Designing a minibinder against a Lahexavirus thioredoxin domain-containing protein

The target is a thioredoxin domain-containing protein from Lahexavirus, or possibly one domain of it.

Target sequence: MTNVKFFTAAWCVNCKNIKPVVEQYANVEYVDIDTEAGMEAASKLGIRGIPTLVKEDGEKISGANIHKVKEFLGVM

Starting minibinder: KKRLRLKAFYKPKTNSLLAPAYYEDDDDDDDGEQRFYFALFSRRNTRRILRAAKAAGGRPVRLRVRVTIDGRPRLLNLRARFVNGKLTVTRVQ

Predicted complex (target, then binder):
Amino acid sequence: MTNVKFFTAAWCVNCKNIKPVVEQYANVEYVDIDTEAGMEAASKLGIRGIPTLVKEDGEKISGANIHKVKEFLGVM
Amino acid sequence: KKRLRLKAFYKPKTNSLLAPAYYEDDDDDDDGEQRFYFALFSRRNTRRILRAAKAAGGRPVRLRVRVTIDGRPRLLNLRARFVNGKLTVTRVQ
């Protein structure tokens, strides 16, 4: 099962929309960009939008397109 | 792009503010990504905010500060607090 960091925030509706799919196909570490640590992590990785998923190897995808998210997670 | 929200965190190691900013208006419809920017504070303004918030002893203080967002200068009304060794900064609506 793929391990991902899920960059998110409470105000992000699209993050909520993809959360069940991501949790179904990956082990998720949530990174809240409204926290100091989460924003620092986002800054280090050059992340400029949410939702963003980051794999252990550094691959990342942004946005809430379910088909692309599943493809990213190796399901499709 | 009607409302700009900003929340900033003080980084003492670099004496800088890490400050995501985003617009709460219409989302970017392209793949449902909500974009945010890093608001850039000068070192002088960072010191000014920190000093004022420390002097207020944990009470909110309001300042008017020029910041750069998405390469464009913006003059913002900010609210800052220094509590338990942490400085937090938000935009006044």
């Amino acid at each position: 099962m793929t391990n991902v960091k899920f960059f998110t925030a409470a105000w992000c509706v699209n993050c909520k929309n993809i959360k069940p799919v991501v949790e179904q196909y990956a082990n998720v570490e949530y990174v809240d960009i409204d926290t100091e640590a989460g924003m620092e992590a986002a800054s280090k990785l050059g992340i400029r939008g949410i939702p963003t998923l980051v794999k252990e190897d550094g691959e990342k995808i942004s946005g809430a397109n379910i088909h692309k998210v599943k493809e990213f997670l190796g399901v499709m | 792009k009607k409302r700009l929200r900003l929340k900033a965190f003080y980084k003492p190691k670099t004496n800088s503010l890490l400050a995501p900013a985003y617009y709460e208006d219409d989302d970017d419809d392209d793949d449902g990504e909500q974009r945010f920017y890093f608001a850039l504070f000068s070192r002088r303004n960072t010191r000014r905010i920190l000093r004022a918030a420390k002097a207020a002893g944990g009470r909110p203080v309001r300042l008017r500060v020029r910041v750069t967002i998405d390469g464009r200068p913006r003059l913002l009304n900010l609210r800052a607090r220094f509590v338990n060794g942490k400085l937090t900064v938000t935009r006044v609506q």

All structures and outcomes here are computed, not measured, with each effect judged by comparing predicted interfaces.

We begin with Glu33→Ala, in a binder loop, where the glutamate rests against the target's Gly49 and Ser62. By the model, this candidate is about as likely to bind as the starting design, which remains the incumbent, our best so far. Alanine keeps only the Ser62 contact, suggesting that the long acidic side chain adds little.

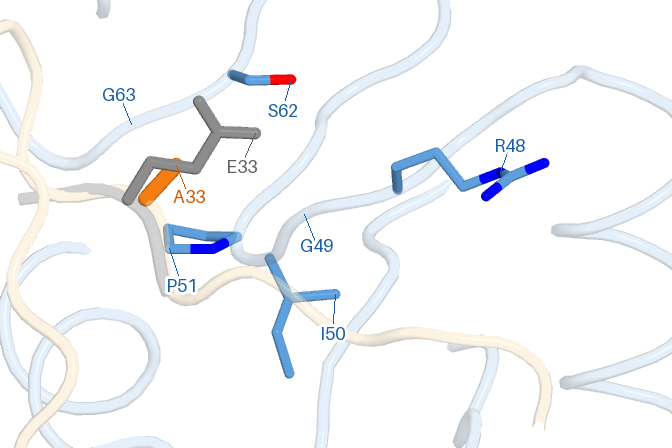
Glu33→Ala near the target's Gly49 and Ser62, with the old side chain gray, the new one orange and target residues blue. Here and below, any dashes link polar atoms that lie close in one sampled model; the discussion ignores those that don't recur across predictions.

Next is Leu18→Ile, on the binder's second strand, where leucine lies against the target's Met39 and Glu40. Predicted binding is essentially unchanged, and leucine stays. Isoleucine touches only Met39, while the binder's Lys11 gains a salt bridge to the target's Glu36, so loss and gain may cancel.

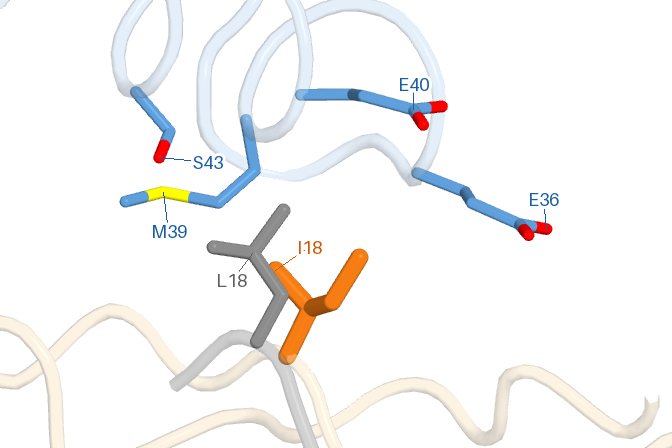
Leu18→Ile beside the target's Glu36, Met39 and Glu40.

One step along that strand, Ala19→Gly trims a residue with no consistent target contact. This candidate is a better predicted binder and becomes the incumbent. Glycine merely grazes the target's Met39, and the binder's Leu18 loses the target's Glu40, so the contacts do not explain the gain. Perhaps a smaller, more flexible residue lets the strand settle.

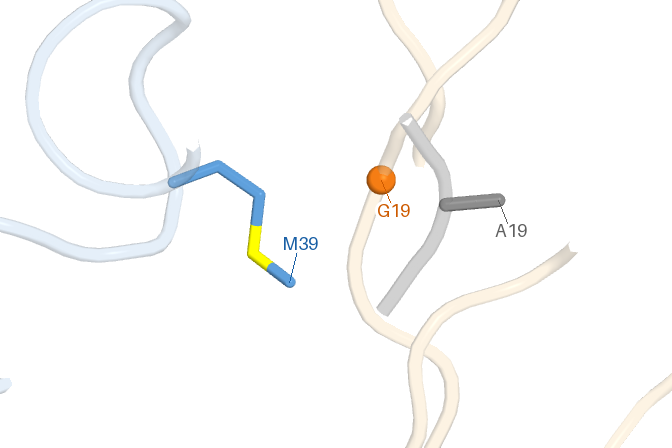
Ala19→Gly with the target's Met39.

Back in the binder's loop, we try Phe36→Leu. The ring sits against the target's Ile33, Met39, Ile47, Arg48 and Gly49, and the backbone hydrogen-bonds to that of Arg48. The model finds the candidate less likely to bind, so phenylalanine stays. Leucine keeps the backbone bond but shifts toward the target's Trp11 and Ile50, leaving Met39 and Ile47, while the binder's Phe38 loses the target's Ser43 and Arg48. In this setting, that lost packing probably outweighs the new.

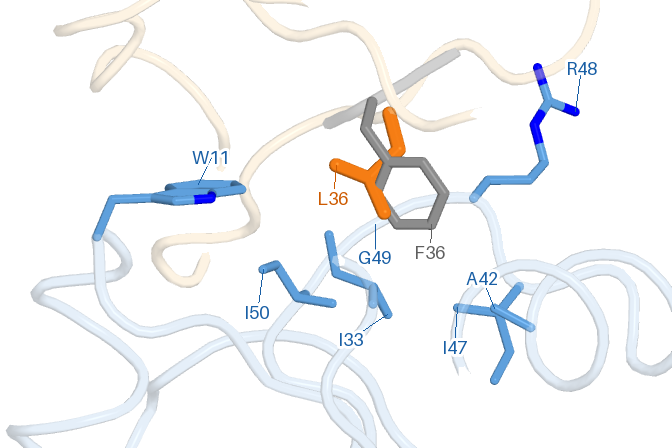
Phe36→Leu among the target's Trp11, Ile33, Ile47 and Ile50.

Now Gly19→Asn, where the binder's glycine just brushes the target's Met39. The result is a far poorer predicted binder, and we keep glycine. The model cannot place this candidate reliably, so there are no contacts to read. With glycine ahead of both alanine and asparagine, the position seems to need minimal bulk or a flexible backbone.

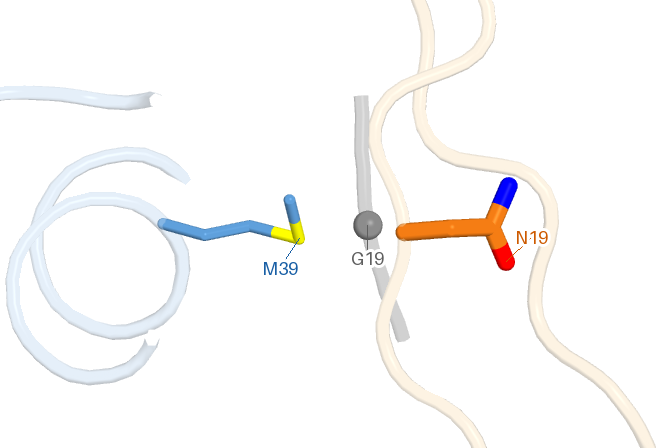
Gly19→Asn with the target's Met39.

On the binder's first strand, Phe9→His alters a ring that lies across the target's Asp34, Thr35 and Glu36. This candidate is less likely to bind, by the model, and is set aside. Histidine makes no lasting contact, and the binder's Phe38 loses the target's Arg48. A smaller, more polar ring apparently cannot cover this surface.

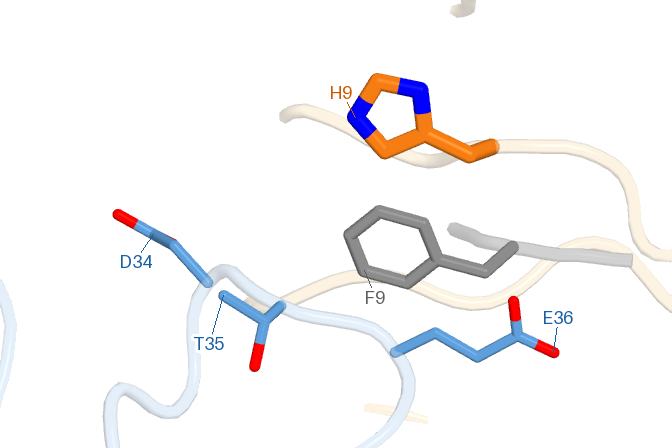
Phe9→His beside the target's Asp34, Thr35 and Glu36.

The next candidate combines Pro20→Met, Tyr22→His and Thr68→Val. On the binder's second strand, Pro20 touches the target's Met39 and Tyr22 its Trp11; Thr68, on the third strand, has no regular contact. Together they give a far better predicted binder, and the new incumbent carries all three.

Methionine reaches the target's Ile33 as well as Met39, histidine adds a hydrogen bond to Trp11, and valine stays clear of the target. Around the target's Met39, the binder's Phe9 moves in while Phe36 and Phe38 let go. Better hydrophobic packing is a plausible reason, but this comparison cannot divide the credit.

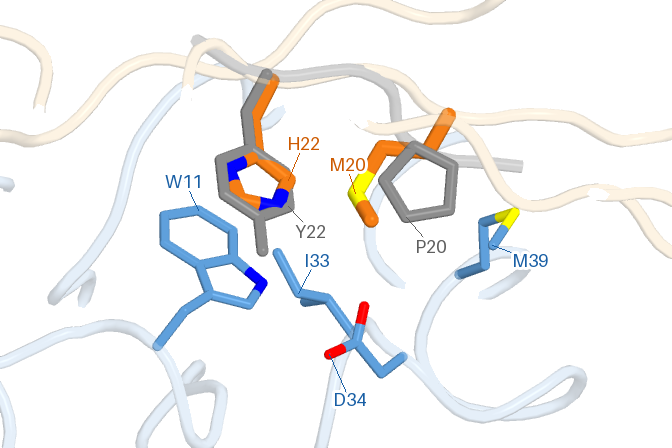
Pro20→Met and Tyr22→His with the target's Trp11, Ile33 and Met39.

We then try Phe9→Arg, Leu18→Tyr and Gln34→Val. The binder's Phe9 covers the target's Asp34, Thr35, Glu36 and Met39, and Leu18 meets Met39 and Glu40. Gln34, in the binder's loop, touches the target's Trp11 and hydrogen-bonds to the backbones of Val13 and Ile50. By the model, this combination is much less likely to bind, and we drop it.

Arginine makes only a hydrogen bond to the target's Asp34 backbone, tyrosine turns to Glu36, and valine loses the Val13 bond. The binder's Lys11 also loses its salt bridge to the target's Glu40. Stripping hydrophobic cover from Met39 may be the main cost, though no single mutation can be blamed.

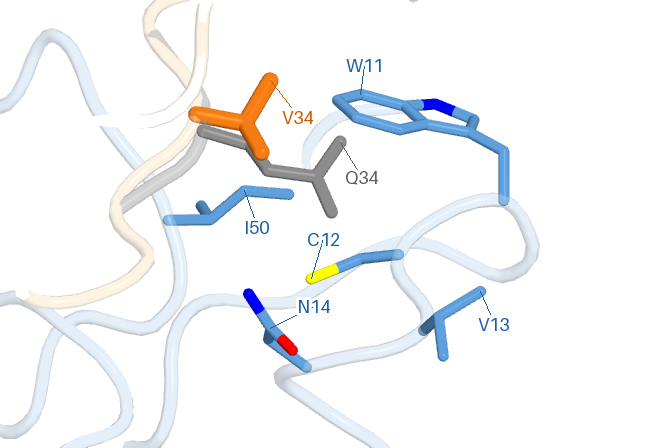
Gln34→Val beside the target's Trp11, Val13 and Ile50.

Phe36→Met replaces the binder ring that now contacts the target's Ile33, Ile47, Arg48 and Gly49. The model sees no real difference, and the incumbent stands. Methionine keeps those partners and the backbone bond and adds Ile50, although the binder's Met20 and Phe38 give up some packing. A flexible hydrophobic chain seems able to substitute for the ring.

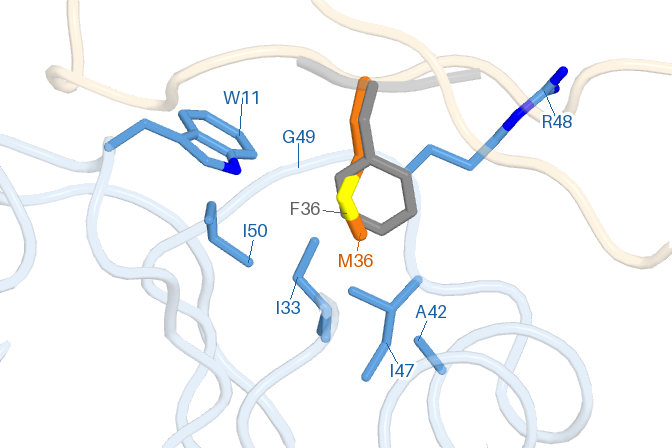
Phe36→Met among the target's Ile33, Ile47, Arg48 and Ile50.

Consider Lys11→Leu, Glu33→Ile and Phe36→Asp together. The binder's Lys11, on the first strand, pairs with the target's Glu40; Glu33 touches the target's Gly49 and Ser62, and Phe36 occupies the patch by Ile47. We get a much poorer predicted binder, which goes no further. No trustworthy pose emerges. Burying a charge among hydrophobic residues could be responsible, as could losing the salt bridge.

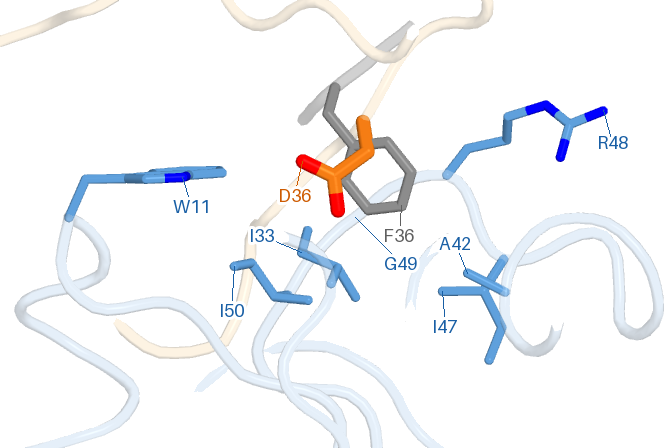
Phe36→Asp, overlaid on the incumbent's pose, with the target's Ile33, Ile47 and Arg48.

Another candidate joins Lys7→Arg, His22→Phe and Glu33→Leu. The binder's first-strand Lys7 skims the target's Asp34 and Met39, His22 hydrogen-bonds to the target's Trp11, and Glu33 meets Gly49 and Ser62. It is less likely to bind, by the model, and is not kept. Arginine gains a salt bridge to the target's Asp34 and leucine spreads onto Ile50 and Gly63, while phenylalanine touches Trp11 without a hydrogen bond. That missing bond might matter, but the contacts give no clear explanation.

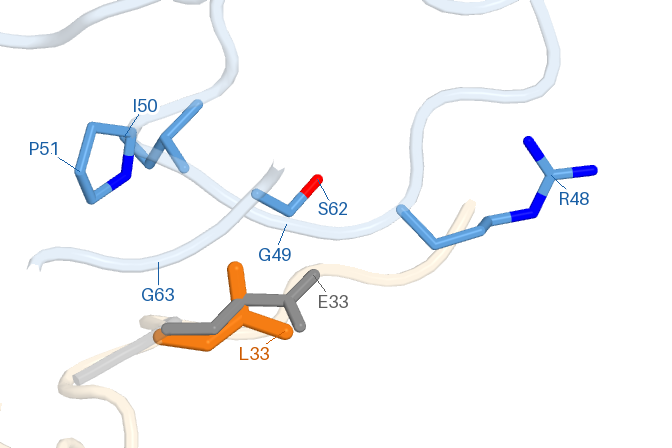
Glu33→Leu near the target's Gly49, Ile50, Ser62 and Gly63.

Now take Phe9→Gln, Lys11→Arg and Phe38→Leu. The binder's Phe9 spans the target's Asp34 to Glu36 and Met39, Lys11 pairs with Glu40, and the loop residue Phe38 leans on the target's Ala42, Ser43 and Arg48. As a predicted binder this falls far below the incumbent, which stays. Arginine preserves the salt bridge, but glutamine loses the target's Asp34 and Thr35 while hydrogen-bonding to the Glu36 backbone, and leucine scarcely reaches Ser43. Removing both rings probably costs too much packing.

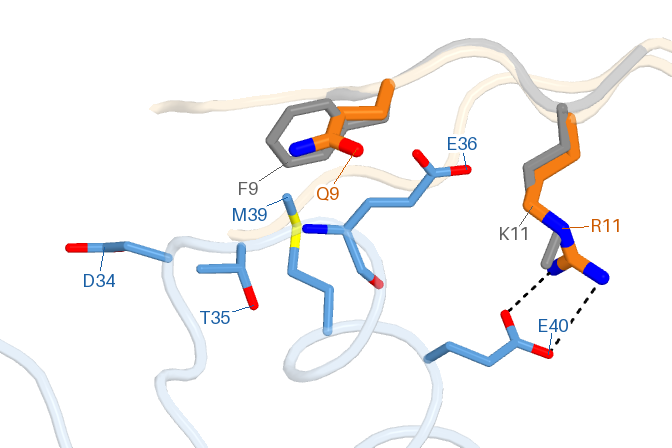
Phe9→Gln and Lys11→Arg with the target's Asp34, Glu36, Met39 and Glu40.

Lys7→Leu, Gln34→Leu and Phe36→Arg come next. The binder's Lys7 lightly touches the target's Asp34 and Met39, Gln34 adjoins Trp11, Val13 and Ile50, and Phe36 lies against Ile33 and Ile47 through Gly49. The model rates this candidate far less likely to bind, so it is discarded. It has no dependable pose. Arginine would bring positive charge into a hydrophobic patch beside the target's Arg48, a plausible problem, though the other mutations may contribute.

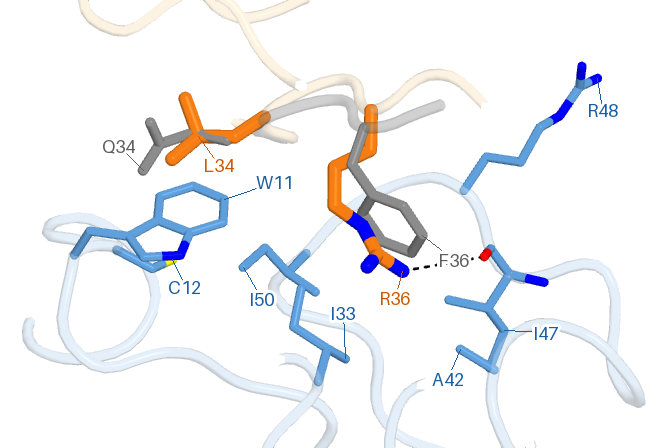
Phe36→Arg and Gln34→Leu with the target's Trp11, Ile33, Arg48 and Ile50.

Asp31→Arg reverses a charge in the binder's loop. The aspartate forms a salt bridge with the target's Lys68 and a backbone hydrogen bond with Ala64. The predicted chance of binding hardly moves, and aspartate stays. Arginine loses Lys68 but keeps the backbone bond, which suggests that the salt bridge is dispensable.

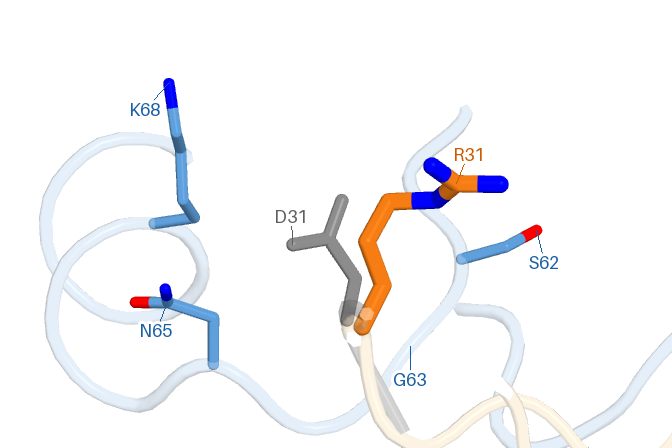
Asp31→Arg near the target's Asn65 and Lys68.

In the same loop, Asp28→Leu changes a binder residue with no persistent target contact. This is neither a better nor a poorer predicted binder, so the incumbent holds. Leucine only grazes the target's Asn14, probably too lightly to matter.

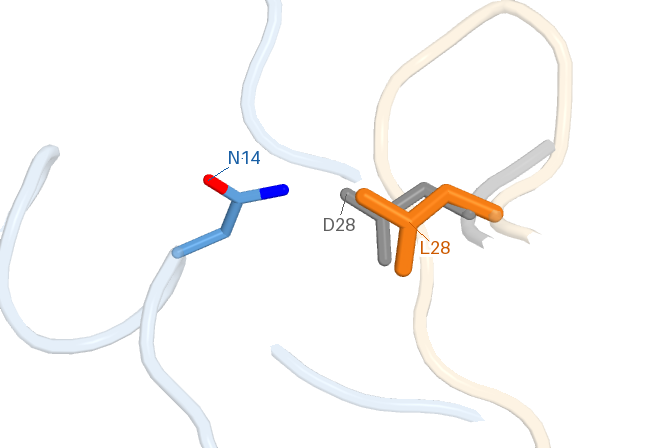
Asp28→Leu with the target's Asn14.

We combine Leu18→Ile and Asp28→Leu with Gly32→Ala. The binder's Leu18 touches the target's Met39 and Glu40, Asp28 has no stable partner, and the Gly32 backbone hydrogen-bonds to the target's Asn14. By the model, binding is about as likely as before, and none is adopted. Isoleucine and alanine preserve the old contacts, and leucine brushes Asn14. Small gains, such as a backbone hydrogen bond from the binder's Asp29 to the target's Asn14, seem to add little.

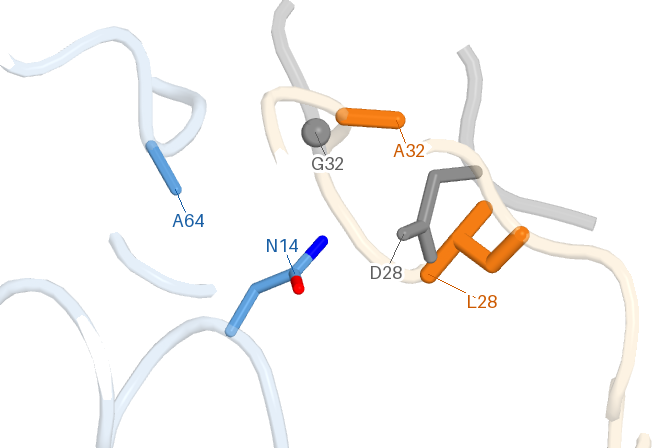
Gly32→Ala and Asp28→Leu with the target's Asn14 and Ala64.

Met20→Pro restores the binder's original residue where methionine contacts the target's Ile33 and Met39. The candidate is a far poorer predicted binder, and methionine stays. Because this mutation is made alone, it points to Met20 as an important part of the earlier gain.

Proline touches the same target residues, so its own contacts do not explain the drop. However, the binder's Phe9 leaves the target's Met39 while Phe36 and Phe38 return to it. Proline is rigid and lacks a backbone NH, so it may distort the strand and reshuffle the packing.

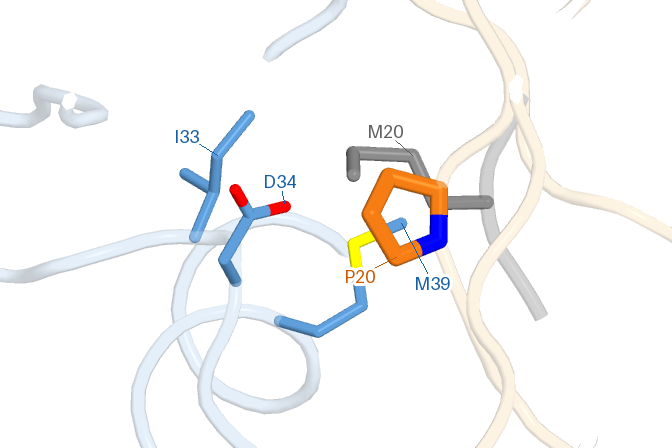
Met20→Pro with the target's Ile33, Asp34 and Met39.

We revisit Phe36→Leu on the present incumbent, whose ring touches the target's Ile33, Ile47, Arg48 and Gly49. This time the candidate is more likely to bind, by the model, and it takes over. Leucine contacts the target's Trp11, Arg48, Gly49 and Ile50 and keeps the backbone bond.

Why the reversal? The binder has since acquired Met20, His22 and Val68. With its Met20 and Phe9 covering the target's Ile33 and Met39, position 36 may be free to shift toward Trp11 and Ile50. A mutation's effect can depend on its neighbours.

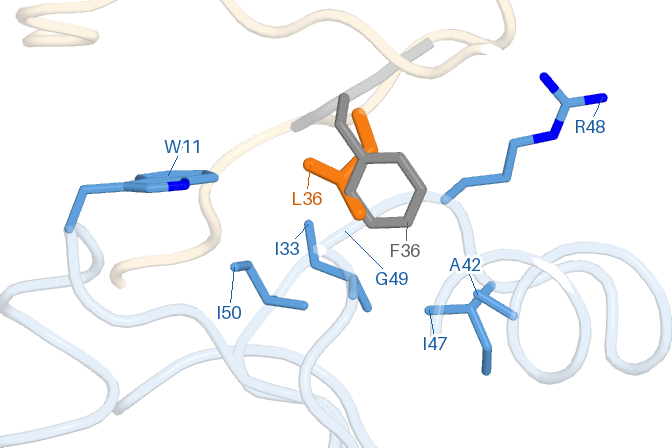
Phe36→Leu among the target's Trp11, Arg48, Gly49 and Ile50.

That candidate is the best overall, a far better predicted binder than the start, with a confidently modelled interface. It carries Ala19→Gly, Pro20→Met, Tyr22→His, Phe36→Leu and Thr68→Val.

Final sequence: KKRLRLKAFYKPKTNSLLGMAHYEDDDDDDDGEQRLYFALFSRRNTRRILRAAKAAGGRPVRLRVRVVIDGRPRLLNLRARFVNGKLTVTRVQ

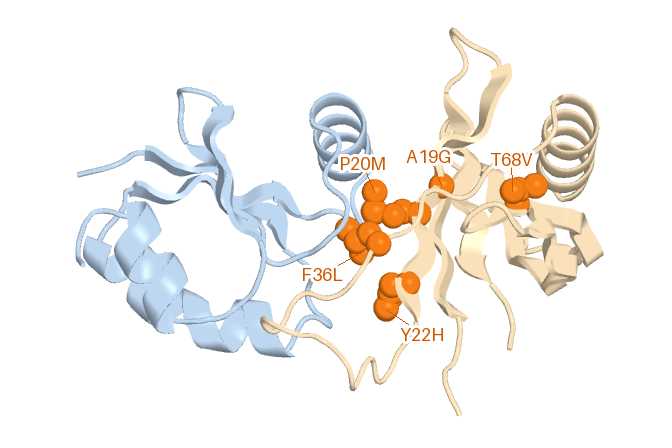
The final complex, with the target pale blue, the binder pale orange and side chains that differ from the start as orange spheres.

So what does this target want? The predictions favor hydrophobic cover around its Ile33 and Met39, supplied by phenylalanine at binder position 9, methionine at 20 and leucine or isoleucine at 18, with glycine at 19. They favor a hydrophobic residue at binder position 36, backbone-bonded to the target's Arg48, with leucine preferred in the design that has Met20, His22 and Val68.

The binder's Gln34 and His22 sit against the target's Trp11, its Phe38 touches Ser43, and its Lys11 pairs with Glu40. These are reasonable to keep, though none was changed alone. Binder positions 28, 31 and 33 appear tolerant, so the loop's backbone hydrogen bonds may matter more than those side chains.

The predictions argue against proline at binder position 20, anything larger than glycine at 19, and polar replacements at 9. Charge at 36 also looks unfavorable, although it was tried only alongside other mutations.